# A nanobody on the helical face of a CutC homolog

The surface covered by the binder lay mostly on helices of the copper homeostasis protein CutC homolog from Strongyloidea, with loops at its margins. It mixed basic side chains with small hydrophobic patches and an acidic edge. The binder was a nanobody of 118 residues.

Target sequence: MGGRLEICIDSYESASNAVKGGADQLEVCSCVALGGLTPSIGLVRRLRASFPQMPLFAMLRPRGGNFIYTDEEVEVMLEDLRAFKAAGVTGFVFGALTLAGELDESVCAVLLRAAKPAPCTLHRAFDLIEDWSGALESAVKLGFKAILTRIARLDAVLKPPKTTVLVPQ

Starting nanobody: QVKLEESGGGLVQAGGSLRLSCAASGSLSRFVIVGWFRQAPGKEREFVADIDIADGGTYYADSVKGRFTIYRDNYKNTVYLQMNSLKPEDTAVYYCNALSAKERKEYWGQGTQVTVSS

Here is the predicted structure of the unmutated complex.
């Protein structure tokens, strides 16, 4: 009957409005107009405090542009991950690509492992990968619980009544 | 080349204790996460425990929570798994595992046998 309503927000006001509007979870970002970057720790803490039962998924994306991160940028993502985990976020959203345009399995594995037990979503960096079926298999094997595409959210635990998996032909 | 060397396995009676060690050939600070996995005969390798090297945060599989404790000694570059109240179901080969973001590599030890007798 009713679906799960996920709202992407980048301010306290937009988060509060989403909650009042019946959101079932929030994707917490900064700069949603630029596709969503890592939110401030202050925003995350205030949302956790104000909405203690609301599922909060924090974006880990240290800059705009491509998803090919340097060692230092990965360290920034890990620092933010630890801070958000301590702040009580429900889960994380991230992705990384290699120079070849494939899923960066090493960086993703590190972030996924550091995030445990929190569920993680692979964000729309997935849309940039040519071998999407191989990338999908890798993301599931790595332990992502969901994948965001420009078409749909794909959940890694596929139960037909709850999830539509779009597989282009 | 990084090496992880496990030790401390052996035969122990149910209810007993063992402490496993995972000694790294270099500084632990090169890793983000060090942890333990185990594999019993005929079963898939399963997660046991993790420690985040930077902040000391730990995470345990439900089957070992409250009985096992993971901790590190940065001076010895060693991660330990204290295993108390051992059960026959804990019988497995235990593997140390470490992840390095900077090197973009996952490292495994050779494994150490733990056998818990009735």
């Amino acid at each position: 009957m009713g679906g799960r309503l996920e709202i992407c927000i980048d301010s306290y006001e937009s988060a509060s409005n989403a909650v009042k509007g019946g959101a079932d979870q929030l994707e917490v970002c900064s700069c949603v107009a630029l596709g969503g970057l890592t939110p401030s720790i202050g925003l995350v803490r205030r949302l956790r405090a104000s909405f203690p039962q609301m599922p909060l998924f924090a974006m880990l994306r240290p800059r705009g542009g491509n998803f090919i991160y340097t060692d230092e940028e990965v360290e920034v993502m890990l620092e933010d991950l630890r801070a958000f985990k301590a702040a009580g976020v429900t889960g994380f959203v991230f992705g990384a690509l290699t120079l070849a345009g494939e899923l960066d399995e090493s960086v993703c594995a590190v972030l996924l492992r550091a995030a445990k037990p929190a569920p993680c979503t692979l964000h729309r960096a997935f849309d940039l990968i040519e071998d999407w079926s191989g990338a999908l298999e890798s993301a599931v094997k790595l332990g992502f619980k969901a994948i965001l595409t420009r078409i749909a959210r794909l959940d890694a635990v596929l139960k037909p009544p709850k999830t539509t998996v779009l597989v282009p032909q | 080349q990084v090496k992880l060397e496990e030790s401390g396995g052996g035969l122990v009676q149910a209810g007993g204790s063992l402490r496993l060690s995972c000694a790294a050939s270099g500084s632990l600070s090169r890793f983000v996460i060090v942890g333990w996995f185990r594999q019993a005969p005929g079963k898939e390798r399963e997660f046991v425990a993790d420690i985040d090297i930077a902040d000391g945060g730990t995470y345990y599989a439900d089957s070992v929570k409250g009985r096992f404790t993971i901790y590190r000694d940065n001076y010895k570059n060693t991660v330990y798994l204290q295993m108390n109240s051992l059960k026959p179901e804990d019988t497995a080969v235990y593997y140390c595992n470490a992840l390095s973001a900077k090197e973009r590599k996952e490292y495994w030890g050779q494994g150490t046998q733990v056998t818990v007798s009735s």

Residues are numbered sequentially along each chain, without an antibody numbering scheme. All structures and binding effects described here, however believable, were computed and not measured. Each mutant was built on the running best and compared with it, and every replacement names a nanobody residue.

## CDR2, CDR3 and the target's charged side chains

The first mutant carried Asp50Trp, in CDR2, where the aspartate had formed a salt bridge with target Arg113. Relative to the running best, predicted binding deteriorated sharply. No reliable pose emerged. Tryptophan removed the negative charge and added a bulky ring, and either could have disrupted the fit around the arginine.

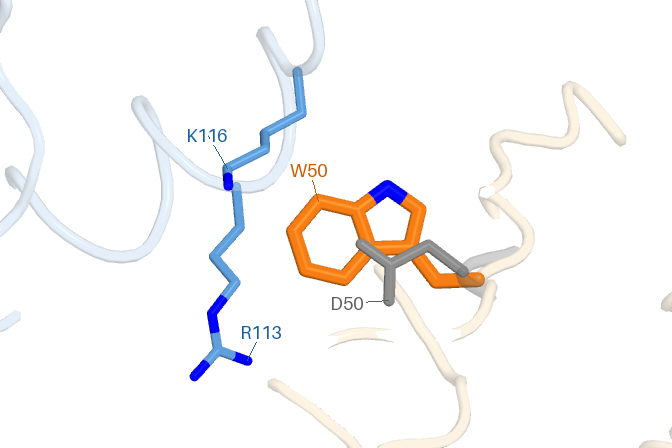
Asp50Trp is shown near target Arg113 and Lys116, with the old side chain gray, the new one orange and target residues blue. These views use one predicted model apiece and draw its polar contacts as dashes; the text follows the consensus of the predictions, so the two can differ.

The next mutant combined Asp52Gln + Leu99Ser + Arg104Leu. In CDR2, Asp52 had paired with target Arg82. In CDR3, Leu99 had rested against target Val110 and Arg113, while Arg104 had bridged to target Asp71 and Asp104, hydrogen-bonded with Tyr69 and Ser106, and touched Val107. In silico, the combination lowered affinity greatly, and the binder could not be placed with confidence. Two charges and a hydrophobic side chain disappeared together, so no single loss could be blamed.

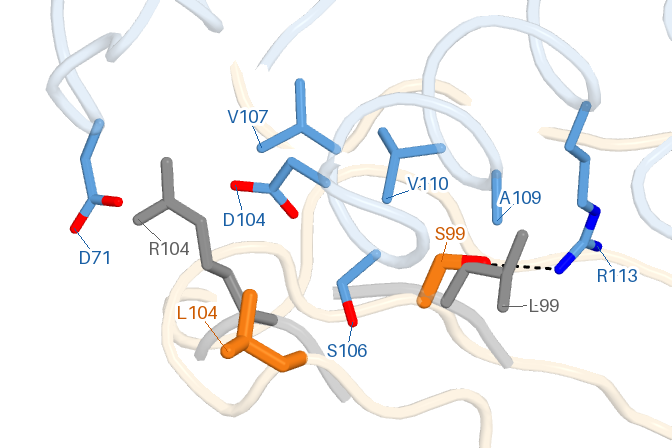
Arg104Leu and Leu99Ser are shown with target Asp71, Asp104, Val110 and Arg113.

In Ala54Ser + Tyr59Asn + Ser100Asn, the old CDR2 residues had lain against target Arg82 (Ala54) and Lys116 and Pro117 (Tyr59), while Ser100 in CDR3 had grazed target Val110. Swapping these in gave a much stronger predicted binder, which became the running best. Ser54 hydrogen-bonded to Arg82, Asn59 met Lys85 and Pro117, and Asn100 had no lasting partner.

Elsewhere, framework Phe47 settled against target Lys116 and Pro117, and binder Asn97 drew closer to Arg113. In CDR1, Val32 lost Leu78 and Val110, and Ile33 lost Arg113. The gain may have reflected this wider resettling and could not be assigned to one replacement.

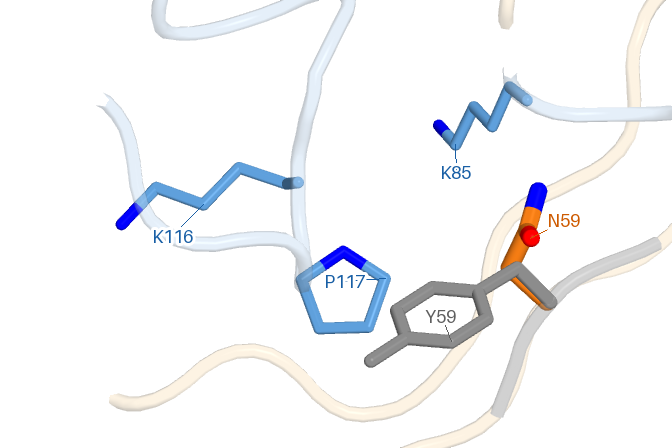
Tyr59Asn is shown near target Lys85, Lys116 and Pro117, with the old binder laid onto the new pose.

Asp50Leu + Asn97Thr + Arg104Val altered two partners of target Arg113, the salt-bridging Asp50 and the hydrogen-bonding Asn97 of CDR3, along with Arg104's bridge to target Asp71. With these included, the binder was predicted to fall far short of the running best. Its pose was unresolved, plausibly because several polar anchors went at once.

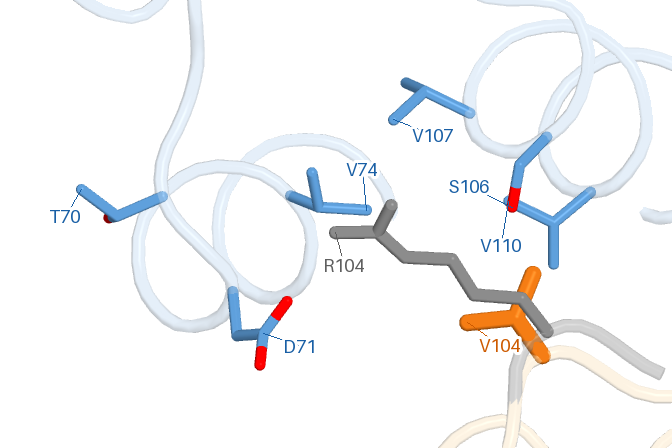
Arg104Val is shown near target Asp71, Val107 and Val110, with the mutant laid onto the earlier pose.

Ser54Ile replaced the hydroxyl that had hydrogen-bonded to target Arg82. When the binder took it on, modelled engagement was essentially preserved, and Ser54 was kept. Isoleucine leaned against the arginine instead, suggesting that nonpolar contact could stand in for the hydrogen bond.

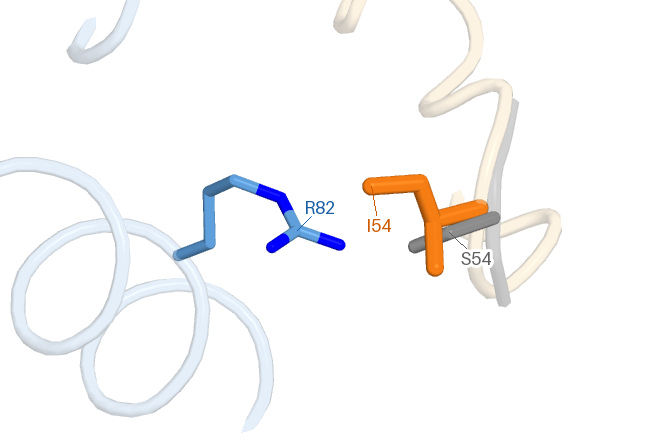
Ser54Ile is shown beside target Arg82.

## Around target Arg113 and Ala114

Ile33Leu changed a CDR1 residue that had touched target Ala114. Predicted binding improved, and this mutant became the running best. Leucine reached both Ala114 and Arg113, and neighbouring Val32 gained contact with target Arg82. Moving the branch one carbon away from the backbone probably let an equally hydrophobic side chain fit the helix better.

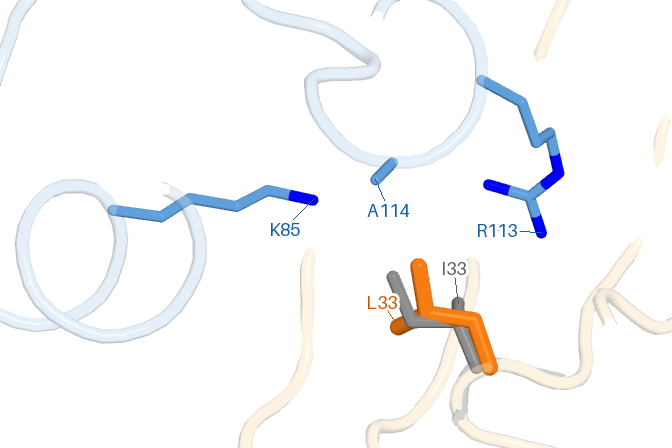
Ile33Leu is shown with target Lys85, Arg113 and Ala114.

Asp50Glu lengthened the acid that had paired with target Arg113. The computed affinity fell. Glutamate still bridged to Arg113 and even added a bridge to target Lys85, so the contacts alone did not explain the loss. The shorter, less flexible aspartate may have held the charge in a better position.

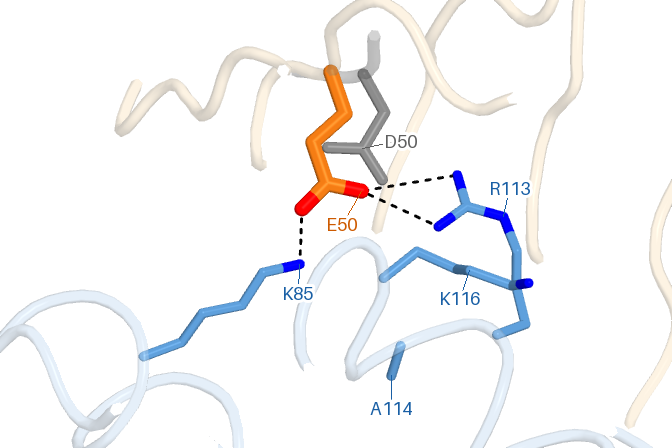
Asp50Glu is shown among target Lys85, Arg113, Ala114 and Lys116.

Asn97Ser shortened a side chain that had both hydrogen-bonded to target Arg113 and lain against it. This swap left a far weaker binder in the prediction. Serine scarcely reached the arginine, so being polar was apparently not enough without the length of the amide.

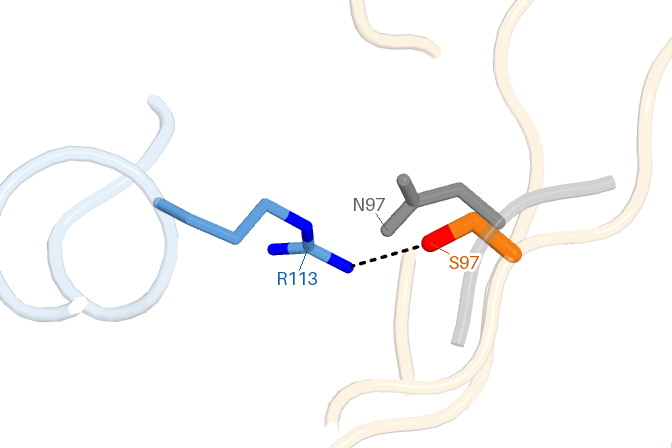
Asn97Ser is shown beside target Arg113.

Gly35Trp altered a CDR1 position that had only brushed target Arg113. With tryptophan present, the binder was expected to underperform the running best by a wide margin. No dependable pose was found. Glycine probably left room for the arginine and its partners, which a large ring would crowd.

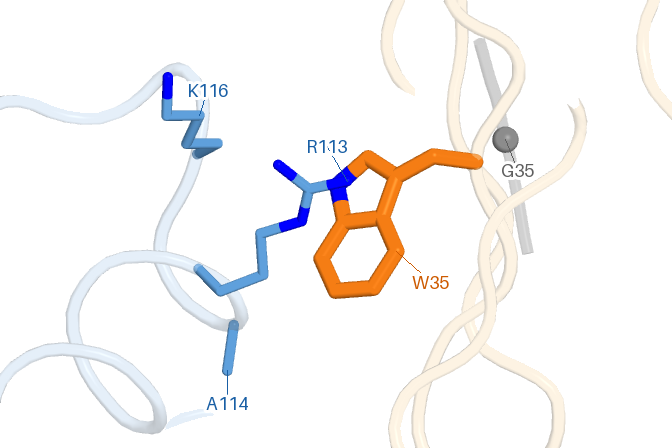
Gly35Trp is shown near target Arg113, Ala114 and Lys116.

Asn97Thr + Leu99Val + Ala101Val all fell in CDR3. Asn97 had hydrogen-bonded to target Arg113, Leu99 had covered Arg113 and Ala114, and Ala101 had skimmed target Glu75 and Leu78. Modelled engagement was severely impaired, and the placement of the binder was uncertain. All three new residues branched next to the backbone and may have strained the loop, although their effects could not be separated.

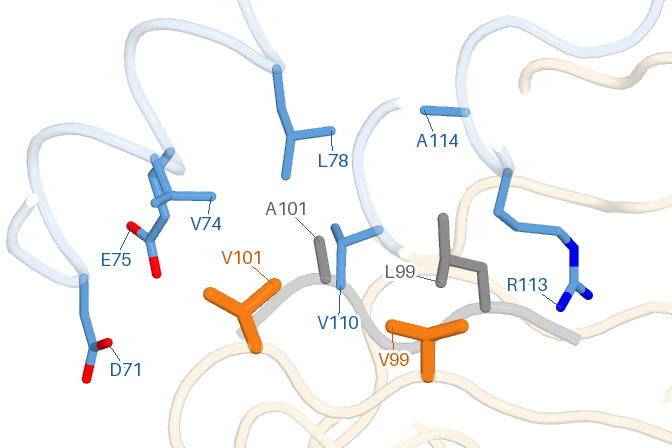
Leu99Val and Ala101Val are shown with target Glu75, Leu78, Val110, Arg113 and Ala114.

## The flanking loops and neighbouring helix

Asn59Tyr restored the starting residue where asparagine had been touching target Pro117. Against the running best, predicted binding improved, and the replacement was carried forward. The ring now lay against target Lys85, away from its original partners, probably offering a broad face to the lysine's aliphatic stem. This suggested that the earlier triple mutant had gained despite Tyr59Asn.

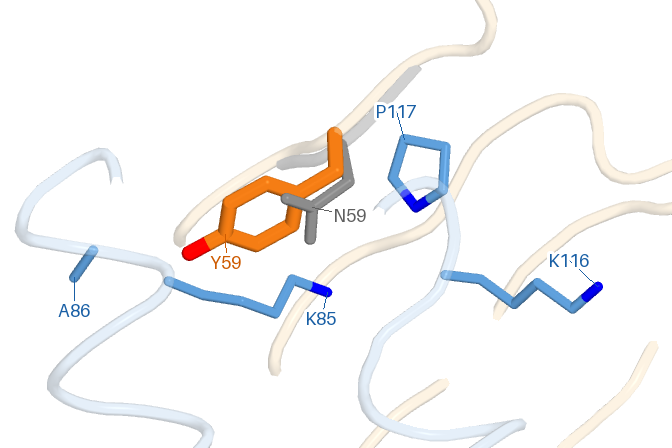
Asn59Tyr is shown with target Lys85, Ala86, Lys116 and Pro117.

Ala101Ile enlarged a residue that had made only glancing contact with target Leu78. In the calculation, affinity dropped steeply. Isoleucine did nestle against Leu78, so the added contact gave no account of the result. The bulkier residue may have disturbed the shape of CDR3.

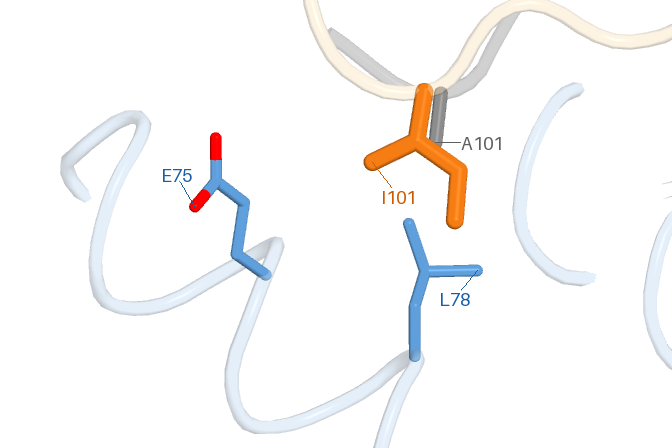
Ala101Ile is shown near target Glu75 and Leu78.

Val34Ile added one carbon to a CDR1 residue at the fringe of target Arg113. The swap gave a design predicted to bind much like the running best, and it was not retained. Isoleucine stayed just as marginal, consistent with a side chain contributing little to the interface.

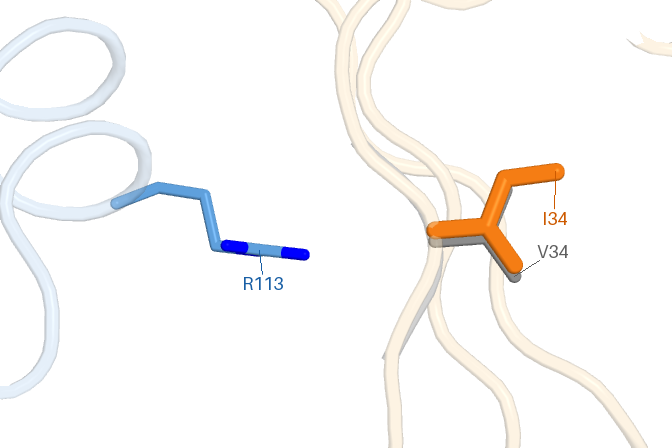
Val34Ile is shown near target Arg113.

## Across the three CDRs

In Leu33Asp + Ser54Gly + Glu106Asp, Leu33 had touched target Ala114 and Ser54 had hydrogen-bonded to target Arg82. Binder Glu106, in CDR3, had by then formed a salt bridge along target Arg113. With this set included, predicted binding trailed far behind the running best.

Asp33 bridged to Arg113 and Lys116, Asp106 kept the Arg113 bridge, and Gly54 hardly met Arg82. The pose shifted: Asp50 gained Lys116 and Val32 gained Arg113 and Ala114, but framework Phe37 lost Arg113 and Phe47 lost Lys116 and Pro117. The extra salt bridges apparently did not repay the lost aromatic contacts.

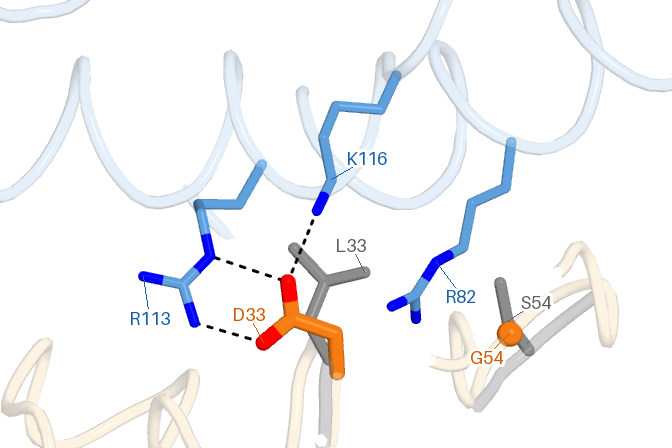
Leu33Asp and Ser54Gly are shown with target Arg82, Arg113 and Lys116, with the old binder laid onto the new pose.

Ser54Asp + Tyr59Leu + Asn97Asp changed the hydrogen-bonding partners of target Arg82 and Arg113 and the ring on target Lys85. Engagement was predicted to be heavily impaired. Yet each new aspartate formed a salt bridge with its arginine, and Leu59 touched Lys85 and Pro117. These contacts left the loss unexplained. Stripping water from new charges beside existing acids may have been costly, as may losing the ring.

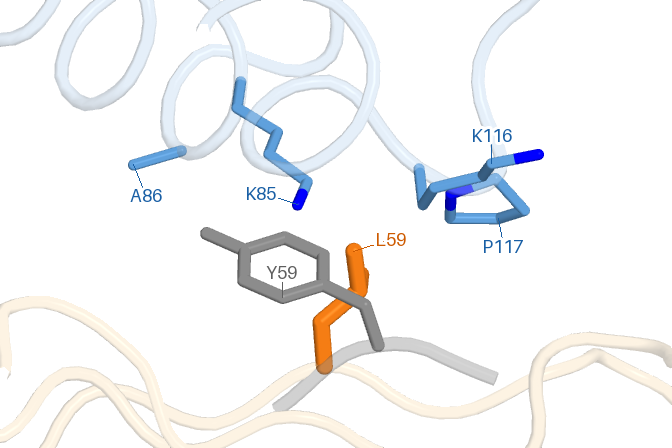
Tyr59Leu is shown with target Lys85, Ala86, Lys116 and Pro117.

Gly35Thr + Asp50Gly + Glu106Tyr centred on target Arg113, which Gly35 had brushed and both acids had bridged. Computed binding deteriorated greatly, with no trustworthy pose. Removing two counter-charges while filling the space at position 35 was a likely cause, though the shares were unknown.

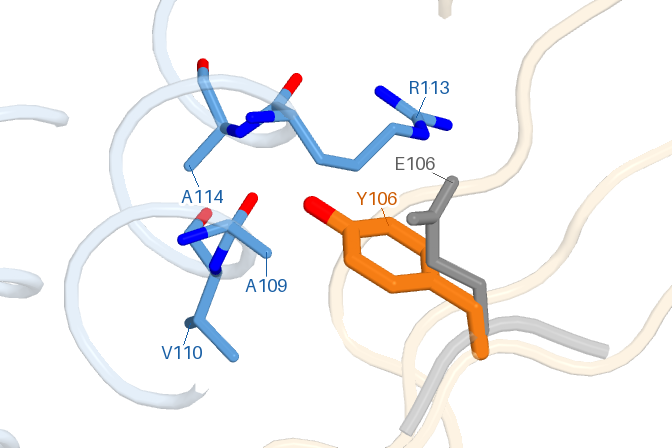
Glu106Tyr is shown near target Val110, Arg113 and Ala114, with the mutant laid onto the earlier pose.

Asp50Leu + Asp52Glu + Arg104Pro altered the salt bridges to target Arg113, Arg82 and Asp71, respectively. Arg104 had also touched target Val110. In silico, affinity fell a long way, and the binder found no well-defined position. Two charges were removed and proline constrained the CDR3 backbone, so little could be inferred about Asp52Glu alone.

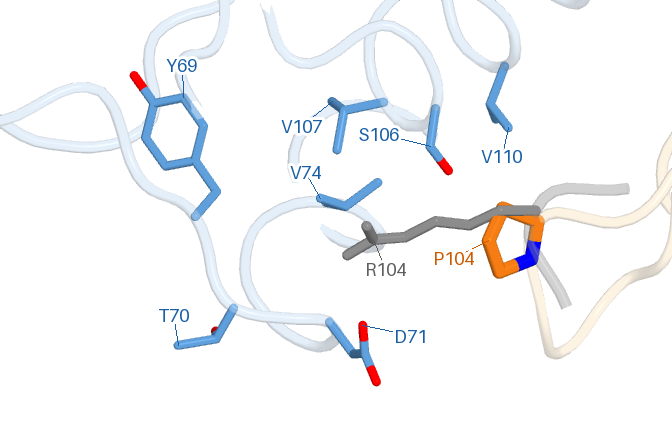
Arg104Pro is shown near target Asp71, Val107 and Val110, with the mutant laid onto the earlier pose.

## The interface as a whole

The overall best design carried Ile33Leu + Ala54Ser + Ser100Asn, with Tyr59 restored. It was predicted to bind far better than the starting nanobody, through a confidently modelled interface.

Final nanobody: QVKLEESGGGLVQAGGSLRLSCAASGSLSRFVLVGWFRQAPGKEREFVADIDISDGGTYYADSVKGRFTIYRDNYKNTVYLQMNSLKPEDTAVYYCNALNAKERKEYWGQGTQVTVSS

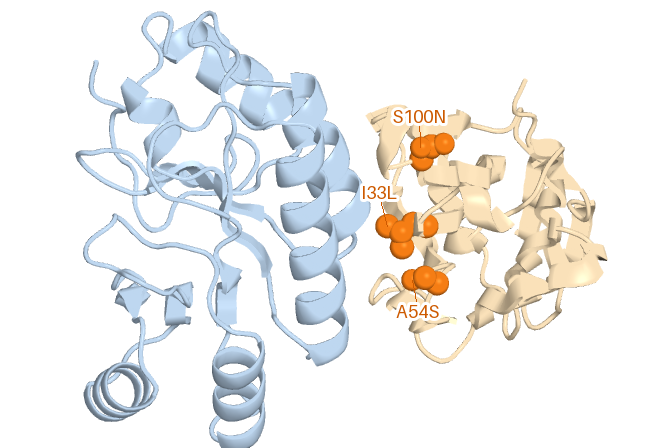
The final complex is shown with the target pale blue, the binder pale orange and side chains that differ from the start as orange spheres.

The predictions favored a closely fitted surround for target Arg113. On the binder, this meant a short acid at 50, an asparagine amide at 97 and free space at Gly35, with Phe37, Leu99 and Glu106 completing the site. Leucine at 33 suited target Ala114, tyrosine at 59 suited Lys85, and Phe47 covered Lys116 and Pro117.

Farther out, binder Asp52 paired with target Arg82 and binder Arg104 with target Asp71, although neither was changed alone. Position 54 accepted serine or isoleucine, and position 34 valine or isoleucine.

The predictions disfavored a large ring at 35 or 50, a longer acid at 50, a shortened side chain at 97 and added bulk at 101. Mutants that brought extra acids to this basic surface also fared poorly despite their new salt bridges, so the models favored side chains of the proper length and shape over additional charge.